Substitutions in a nanobody against ribosomal protein bS20

Target, bacterial small ribosomal subunit protein bS20: MANIKSAKKRINQTNRRSEINKSRRSQIRSGIKNLHSLILNKKKEESRKKFLSIESALSKAVSKGIFKKNTASRVISRLSGKLKKISQ

Starting nanobody: QVQLQESGGGLVQPGGSLRLSCTASESIYSLITIGWYRQISGKERELVARIDITYDTIDYSDSVKGRFTITRDNTKNTVYLQMNSLKRGDTAVYYCNAEDLLADPPVDIWGQGTQVTVSS

Structure prediction before any mutation:
């Protein structure tokens, strides 16, 4: 009984963490898509706010081990560059 | 992991047209680049056309400029290669290729390839 409950608890925790990580990756992908839509519609302030939200989500994802720091830096650099072109 | 699925290859006469499609399993806004390479028999893979997703710049090889056009449908996560004025020298296996923005390390993703044969 105790061994079965402990094994099931570990399996459920692993599944929950995997689902959370997939959700965080999916939210970042959706955020990037949304940012591109805002940029195409020339929504400057909304685009800036969305970019900051993505930056915050990436920072959290790095601390959780979902993304490495280099991946987050590459994403931030490319999105910042696109956003800067609109401001010019 | 992002996957790419190609379609549209086939046999066509010189001067004819074909349209290739490549569908990504994830939003193409999560890619660095997406495009087409080809491998002519006995040669290495060479760039045909490529889109930089962030900056919307397009790069064509000199051999296809003016004849081939790459376009995208972001709602379907699909890119198209419209091939006009096809020549026998365009006979090759055409591969969809993408680089995933969120992969670490970044890796090229390849489709399985689709044969285009230009022959009378």
């Amino acid at each position: 009984m105790a061994n079965i409950k402990s094994a099931k608890k570990r399996i459920n925790q692993t599944n929950r963490r995997s689902e959370i990580n997939k959700s965080r990756r999916s939210q970042i992908r959706s955020g990037i898509k949304n940012l591109h839509s805002l940029i195409l519609n020339k929504k400057k302030e909304e685009s800036r706010k969305k970019f900051l939200s993505i930056e915050s989500a990436l920072s959290k994802a790095v601390s959780k081990g979902i993304f490495k720091k280099n991946t987050a830096s590459r994403v931030i650099s490319r999105l910042s560059g696109k956003l800067k072109k609109i401001s010019q | 992991q992002v996957q790419l699925q190609e379609s549209g290859g086939g046999l066509v006469q010189p001067g004819g047209s074909l349209r290739l499609s490549c569908t990504a399993s994830e939003s193409i806004y999560s890619l660095i680049t997406i495009g087409w390479y080809r491998q002519i028999s006995g040669k290495e893979r060479e760039l045909v056309a490529r889109i930089d997703i962030t900056y919307d710049t397009i790069d064509y090889s000199d051999s296809v400029k003016g004849r081939f056009t790459i376009t995208r449908d972001n709602t379907k996560n699909t890119v198209y290669l419209q091939m006009n004025s096809l020549k026998r020298g365009d006979t090759a296996v055409y591969y969809c290729n993408a680089e995933d923005l969120l992969a670490d390390p970044p890796v090229d993703i390849w489709g399985q390839g689709t044969q285009v044969t230009v022959s009378s």

The site is largely helical and rich in positive charge. The starting nanobody's CDR1 loop meets target Arg29, Lys33 and His36, and CDR2 meets Arg78, Lys82 and Lys85. CDR3 reaches target Arg29, Thr71, Arg74 and Val75, plus Phe67 and Lys68 in a loop.

All structures here are computer models, and all binding outcomes are predictions drawn from them, not measurements. Numbering is sequential along each chain, not by an antibody scheme. Substitutions are always in the nanobody, and each variant is built on and compared with the running best, initially the starting design.

Problem: What follows from p.Thr54Tyr with p.Leu101Trp? Thr54 hydrogen-bonds to target Arg78 and Lys82, while Leu101 rests against target Arg74 and Val75.

Solution: The variant is a much poorer predicted binder. It has no reliable modelled position on the target. Either large ring may crowd a space that suits a smaller side chain.

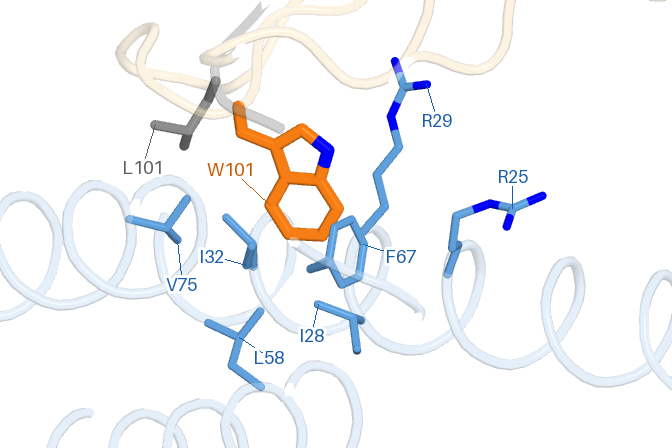
p.Leu101Trp near target Ile28, Arg29, Phe67 and Val75, with the old side chain gray, the new one orange and target residues blue. These views use one predicted model apiece and draw its polar contacts as dashes; some don't hold up in repeat predictions, and the text doesn't count them.

Problem: How does p.Ser27Pro with p.Asp104Thr fare? Ser27 grazes target Lys33, and Asp104 lies against target Lys68 and hydrogen-bonds to Thr71.

Solution: It is predicted to bind far worse. Its placement is uncertain, so contacts offer no explanation, though proline could distort CDR1.

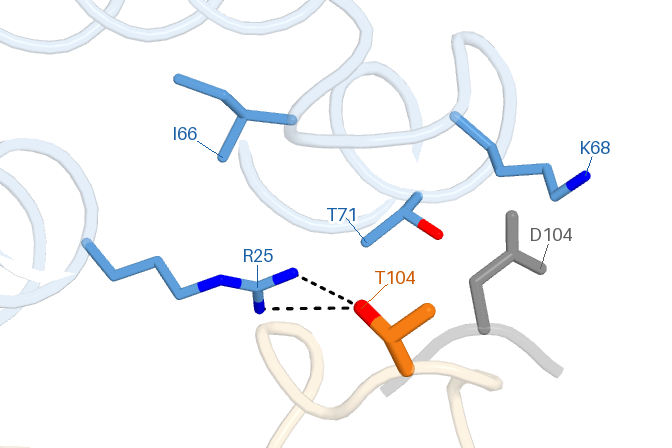
p.Asp104Thr beside target Ile66, Lys68 and Thr71.

Problem: Ile53 only brushes target Lys82, whereas Asp100 forms a salt bridge with target Arg29. What do p.Ile53Pro and p.Asp100Glu do?

Solution: They give a poorer predicted binder, with no dependable docking. Proline may strain CDR2, or glutamate's extra carbon may misplace the charge.

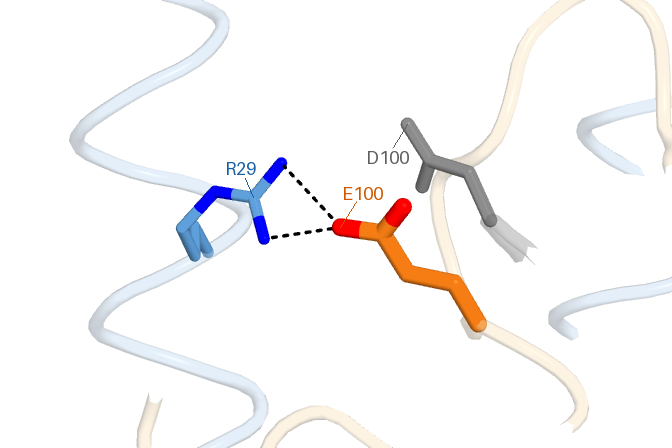
p.Asp100Glu beside target Arg29.

Problem: What about p.Tyr29Leu with p.Ala103Leu? Tyr29 leans on target Lys33 and His36, and the Ala103 backbone hydrogen-bonds to target Arg74.

Solution: This pair is predicted to bind worse, and the model cannot place it securely. Losing a flat aromatic face at 29 is one possible cause.

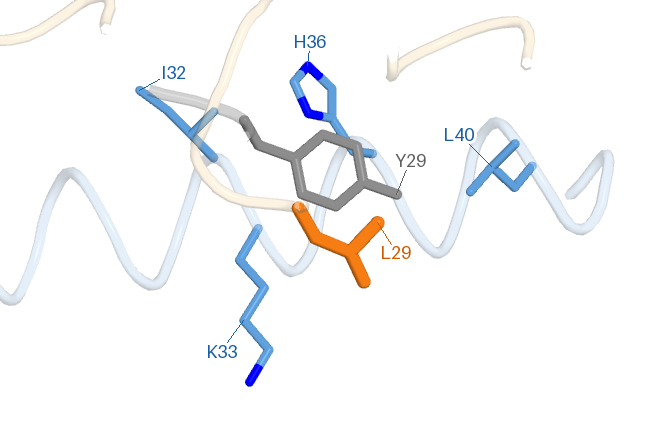
p.Tyr29Leu near target Lys33, His36 and Leu40.

Problem: Glu26 packs against target Arg29, and Ala103 holds target Arg74 through its backbone. How do p.Glu26Asp and p.Ala103Asn compare?

Solution: Predicted binding is about unchanged. The shorter Asp26 only skims target Arg29, while Asn103 keeps the backbone bond, which needs no particular side chain. The starting design remains the running best.

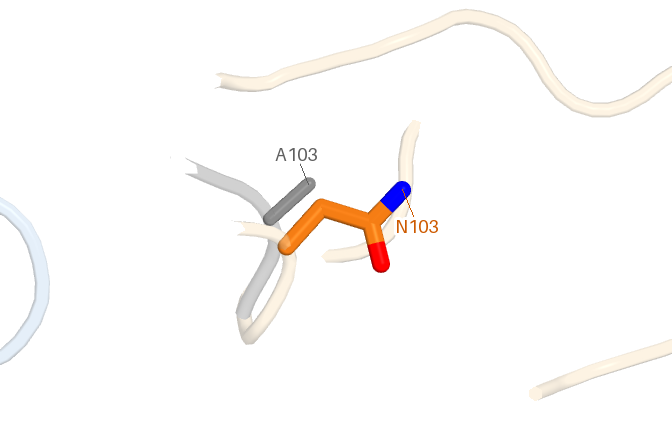
p.Ala103Asn, with no target residue close enough to draw.

Problem: What comes of p.Tyr55Phe, p.Leu101Gln and p.Leu102Val? Tyr55 touches target Lys85, Leu101 touches target Arg74 and Val75, and Leu102 lies against target Arg29 and Phe67.

Solution: The result is a far poorer predicted binder without a trustworthy arrangement. Making one leucine polar and shortening the other plausibly weakens CDR3's hydrophobic packing.

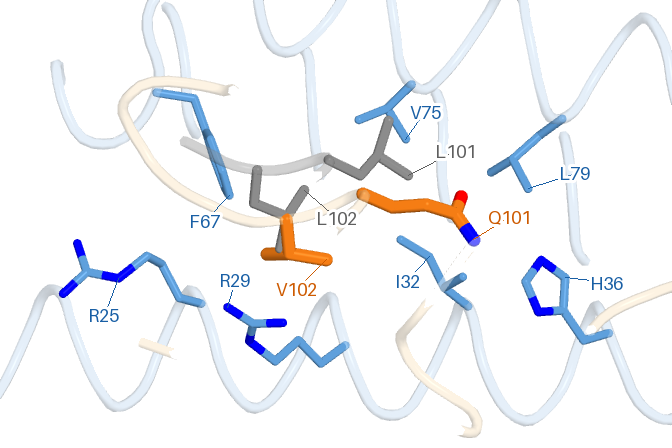
p.Leu102Val and p.Leu101Gln near target Arg29, Phe67 and Val75.

Problem: And p.Thr54Val, p.Leu101Pro and p.Leu102Phe? Thr54 bonds to target Arg78 and Lys82, and the leucines cover target Arg29, Phe67, Arg74 and Val75.

Solution: This variant is predicted to bind much worse, and its docking is unresolved. Valine lacks threonine's hydroxyl, proline restricts the backbone and phenylalanine adds bulk, so any could be responsible.

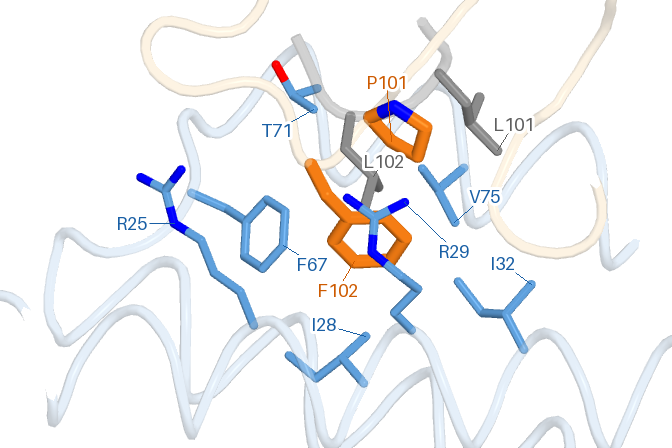
p.Leu102Phe and p.Leu101Pro near target Ile28, Arg29, Phe67 and Val75.

Problem: Tyr29 contacts target Lys33 and His36, and Ser30 hydrogen-bonds to target Arg29. What happens with p.Tyr29Trp and p.Ser30Asn?

Solution: The variant is a better predicted binder and becomes the running best. Trp29 keeps both contacts and reaches target Leu40. Asn30 touches target Arg29 without the hydrogen bond, and nanobody Asp56 loses its salt bridge to target Lys82. The wider ring may outweigh these losses, although neither substitution is tested alone.

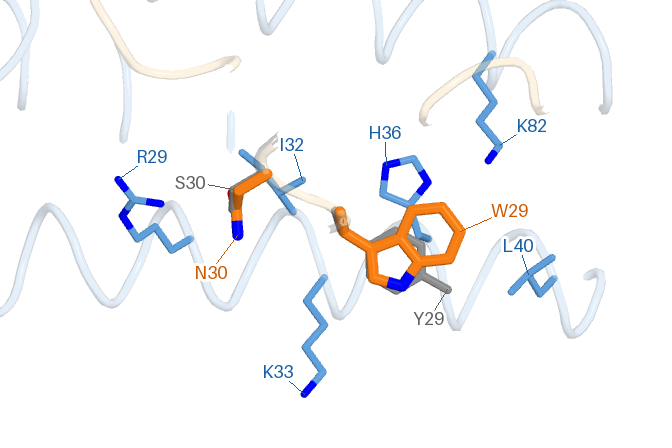
p.Tyr29Trp and p.Ser30Asn with target Arg29, Lys33, His36 and Leu40.

Problem: What is the effect of p.Thr54Asp with p.Leu101Ile? Thr54 bonds to target Arg78 and Lys82, and Leu101 sits against target Arg74 and Val75.

Solution: It is predicted to bind far worse. Yet Asp54 gains a salt bridge to target Arg78 and a hydrogen bond to His36, while Ile101 keeps target Val75 and the backbone bond to Arg74. Nanobody Trp29 loses target Lys33, and Pro106 loses target Arg74. The contacts do not readily explain so large a drop.

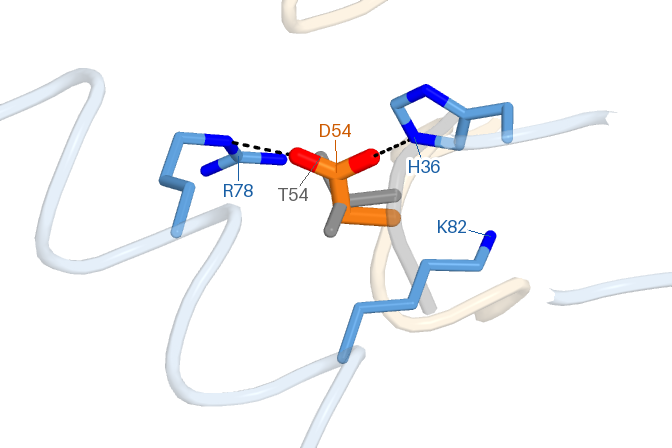
p.Thr54Asp among target His36, Arg78 and Lys82.

Problem: Nanobody Ile32 grazes target Arg74 and Arg78, Thr54 bonds to target Arg78 and Lys82, and Asp104 touches target Lys68. How do p.Ile32Val, p.Thr54Ser and p.Asp104Ala fare?

Solution: They make a much poorer predicted binder that the model cannot seat reliably. All three shrink a side chain, perhaps loosening the fit.

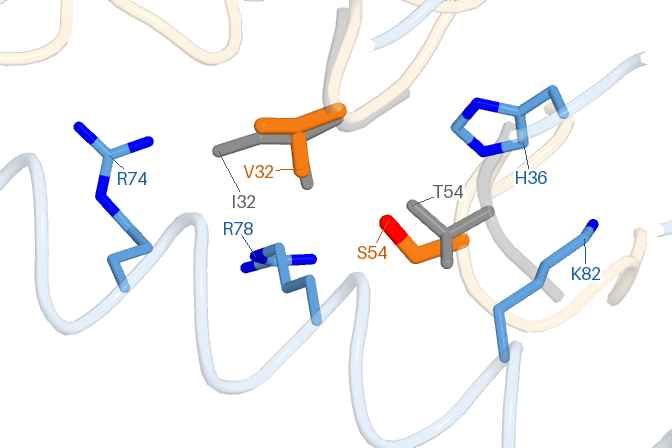
p.Thr54Ser and p.Ile32Val near target Arg74, Arg78 and Lys82.

Problem: What do p.Ser27Pro and p.Tyr55His bring? Ser27 brushes target Lys33, and Tyr55 now rests on target Lys82.

Solution: The pair is predicted to bind much worse, with no clear placement. Proline at 27 is again a suspect, though a smaller, more polar ring at 55 may also pack poorly.

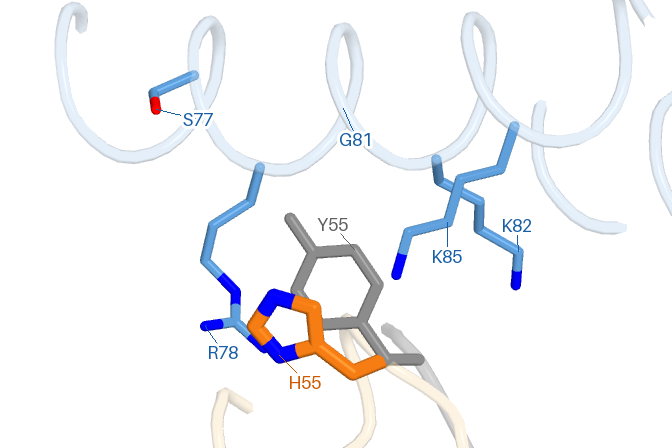
p.Tyr55His laid onto the earlier design's pose, near target Gly81, Lys82 and Lys85.

Problem: In CDR3, Asp104 touches target Lys68 and Pro106 touches target Arg74. What follows from p.Asp104Gln with p.Pro106Leu?

Solution: This variant is predicted to bind better, and both substitutions carry forward. Gln104 hydrogen-bonds to target Thr71 and the backbone of Ile66 and Lys68, and packs against Phe67 and Thr71. Leu106 keeps target Arg74. Elsewhere, Asn30 gains target Ile32 and a bond to the Arg29 backbone, and Leu102 gains target Val75. Glutamine's longer amide can both donate and accept hydrogen bonds, which probably suits this target loop, but Leu106 may share the credit.

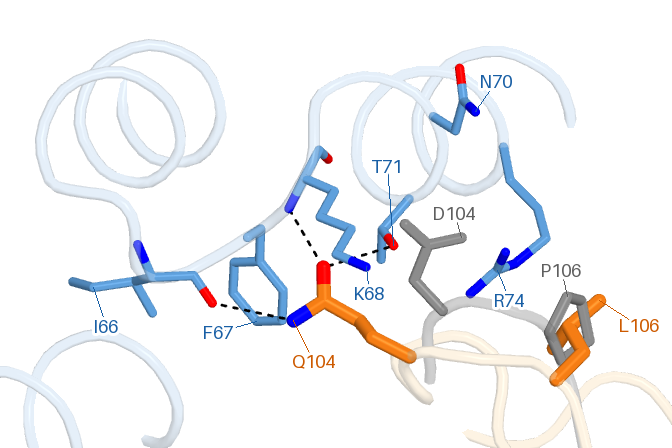
p.Asp104Gln and p.Pro106Leu near target Ile66, Phe67, Lys68, Thr71 and Arg74.

Problem: What about p.Trp29Ser with p.Thr54Val? Trp29 spans target Lys33, His36 and Leu40, and Thr54 bonds to target Arg78 and Lys82.

Solution: A far poorer predicted binder results, its position uncertain. Removing the broad ring and the hydroxyl together probably weakens two separate anchors.

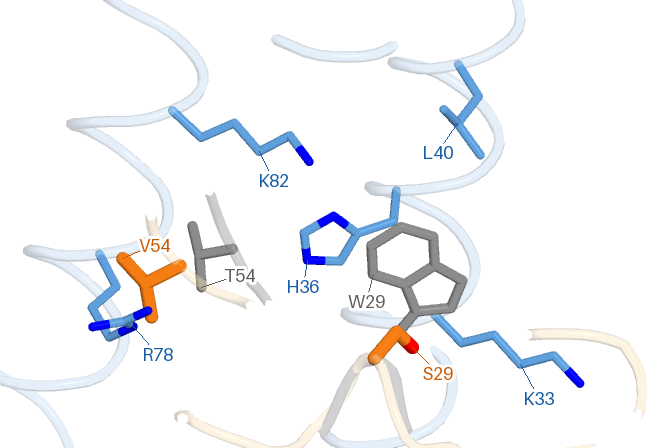
p.Thr54Val and p.Trp29Ser laid onto the earlier design's pose, near target Lys33, His36, Leu40, Arg78 and Lys82.

Problem: How do p.Ile53Val, p.Tyr55Phe and p.Leu101Ile perform? Ile53 skims target Lys82, and Tyr55 now only skims target Ser77, Arg78, Gly81, Lys82 and Lys85. Leu101 touches target Val75 and bonds through its backbone to Arg74.

Solution: The variant is a better predicted binder and becomes the running best. Phe55 settles against target Gly81, Lys82 and Lys85, Ile101 keeps leucine's contacts, and Val53 makes no lasting contact. Leu102 loses target Val75. Closer ring packing over the glycine and lysine stems may explain the gain. Since Ile101 is tolerated here, Asp54 is the likelier cause of the earlier drop when they were paired.

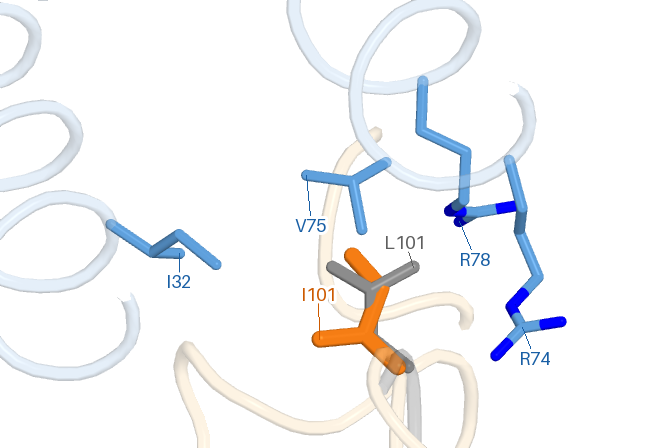
p.Leu101Ile near target Ile32, Arg74, Val75 and Arg78.

Problem: Ile101 contacts target Arg74 and Val75, and Leu102 lies against target Ile28, Arg29 and Phe67. What do p.Ile101Leu and p.Leu102Pro do?

Solution: The pair is predicted to bind far worse and finds no dependable position. Leucine served at 101 in earlier designs, so suspicion falls on Pro102, which shortens the side chain and constrains the loop.

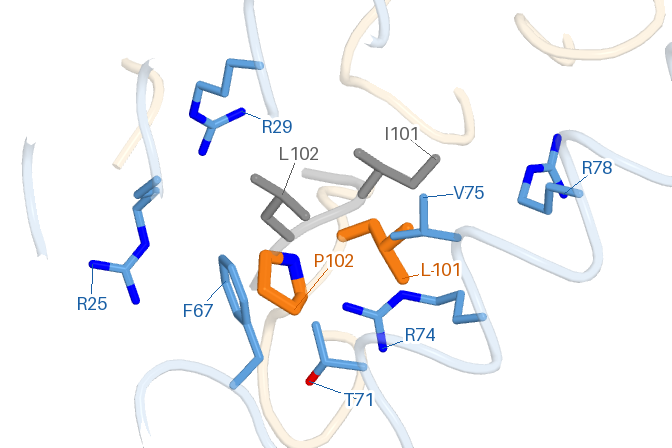
p.Leu102Pro and p.Ile101Leu laid onto the earlier design's pose, near target Arg29, Phe67, Arg74 and Val75.

Problem: What comes of p.Trp29Tyr, p.Ile101Leu and p.Gln104Asp? Trp29 covers target Lys33, His36 and Leu40, Ile101 meets target Arg74 and Val75, and Gln104 bonds to target Ile66, Lys68 and Thr71.

Solution: Restoring these starting residues gives a poorer predicted binder. Tyr29 keeps only target His36, and Leu101 matches isoleucine's contacts. Asp104 trades glutamine's hydrogen bonds for a salt bridge to target Lys68, and Asp56 regains its bridge to target Lys82. These charge pairs apparently cannot replace the lost packing and hydrogen bonds.

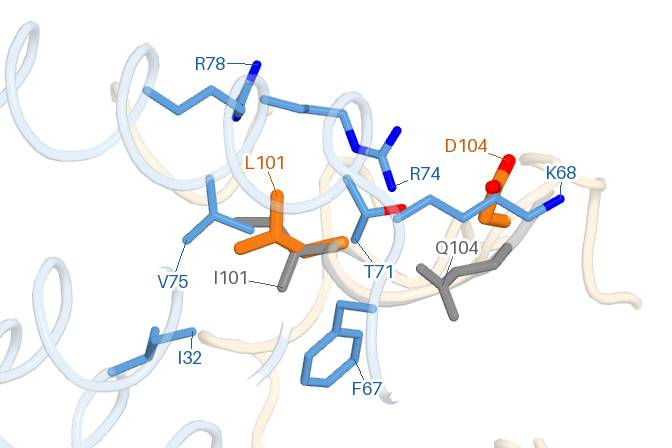
p.Ile101Leu and p.Gln104Asp near target Phe67, Lys68, Thr71, Arg74 and Val75.

Problem: And p.Asn30Trp, p.Ile32Tyr and p.Phe55Asp? Asn30 contacts target Arg29 and Ile32, nanobody Ile32 touches target Arg78, and Phe55 covers target Gly81, Lys82 and Lys85.

Solution: This variant is predicted to bind much worse, with no credible docking. The added rings may crowd CDR1, while aspartate gives up the packing surface at 55.

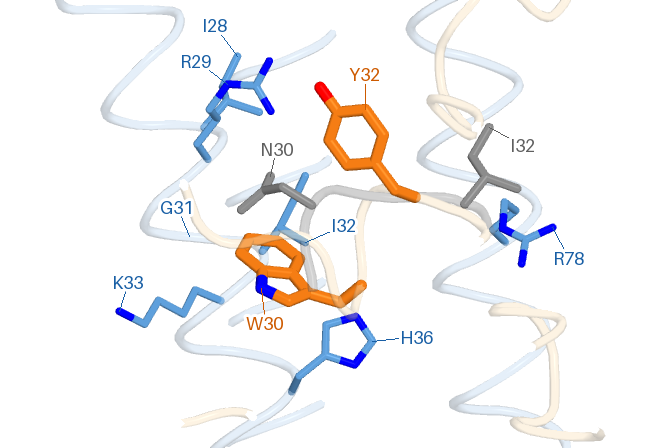
p.Asn30Trp and p.Ile32Tyr laid onto the earlier design's pose, near target Arg29, Ile32 and Arg78.

Problem: Asp100 pairs with target Arg29, and Ile101 contacts target Arg74 and Val75. What follows from p.Asp100Glu with p.Ile101Tyr?

Solution: It is a much poorer predicted binder. Glu100 keeps the salt bridge and bonds through its backbone to target Arg74. Tyr101 loses its own bond there but reaches target Ile32, His36, Val75 and Leu79. Meanwhile, Asn30 loses its hydrogen bond and its contact with target Ile32, and Asp52 switches from target Arg78 to Lys82. The larger residues may be displacing the neighbouring loops.

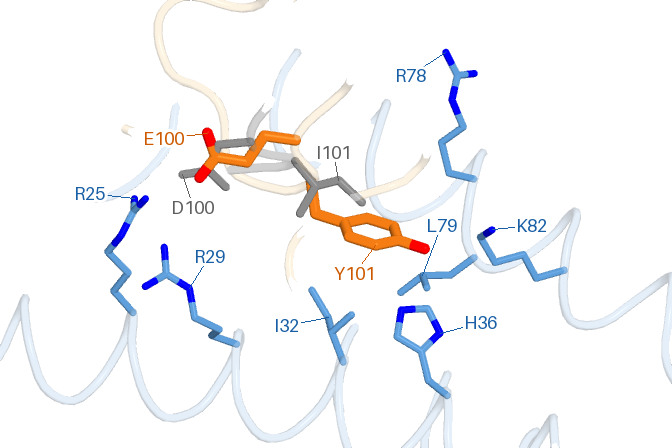
p.Ile101Tyr and p.Asp100Glu near target Arg29, Ile32, His36 and Leu79.

The best design overall carries p.Tyr29Trp, p.Ser30Asn, p.Ile53Val, p.Tyr55Phe, p.Leu101Ile, p.Asp104Gln and p.Pro106Leu. It is predicted to bind far better than the start, and its interface is modelled with confidence.

Its sequence: QVQLQESGGGLVQPGGSLRLSCTASESIWNLITIGWYRQISGKERELVARIDVTFDTIDYSDSVKGRFTITRDNTKNTVYLQMNSLKRGDTAVYYCNAEDILAQPLVDIWGQGTQVTVSS

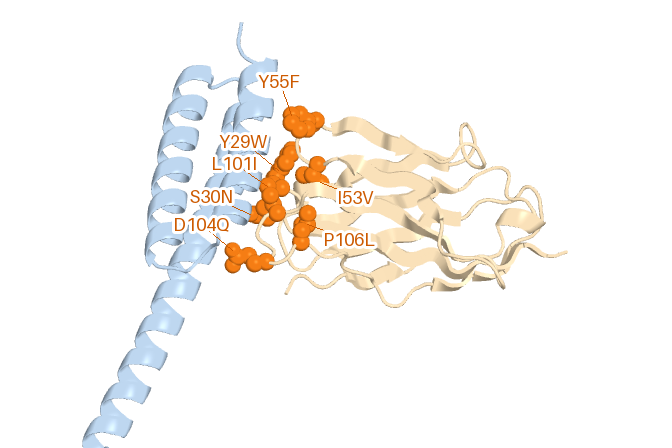
The whole final complex, with the target pale blue, the nanobody pale orange and side chains that differ from the start as orange spheres.

The predictions favor a binder that packs against this basic surface and places its polar groups precisely. In CDR1, that means a broad aromatic at 29 over target Lys33, His36 and Leu40, with a modest polar residue at 30 beside Arg29. In CDR2, Asp52 and Thr54 hold target Arg78, and a nonpolar ring at 55 covers Gly81, Lys82 and Lys85. In CDR3, they favor Asp100 against target Arg29, isoleucine or leucine at 101 on Val75, and Leu102 against Ile28, Arg29 and Phe67. The backbone at 101 and 103 holds target Arg74, and glutamine at 104 bonds to the target's loop.

The predictions disfavor replacing Thr54 or Leu102, lengthening Asp100, shrinking 29, putting large rings at 101, and introducing proline into these loops. Because substitutions always came in groups, each preference is an inference. An added salt bridge is no guarantee of better predicted binding, even on so positive a target.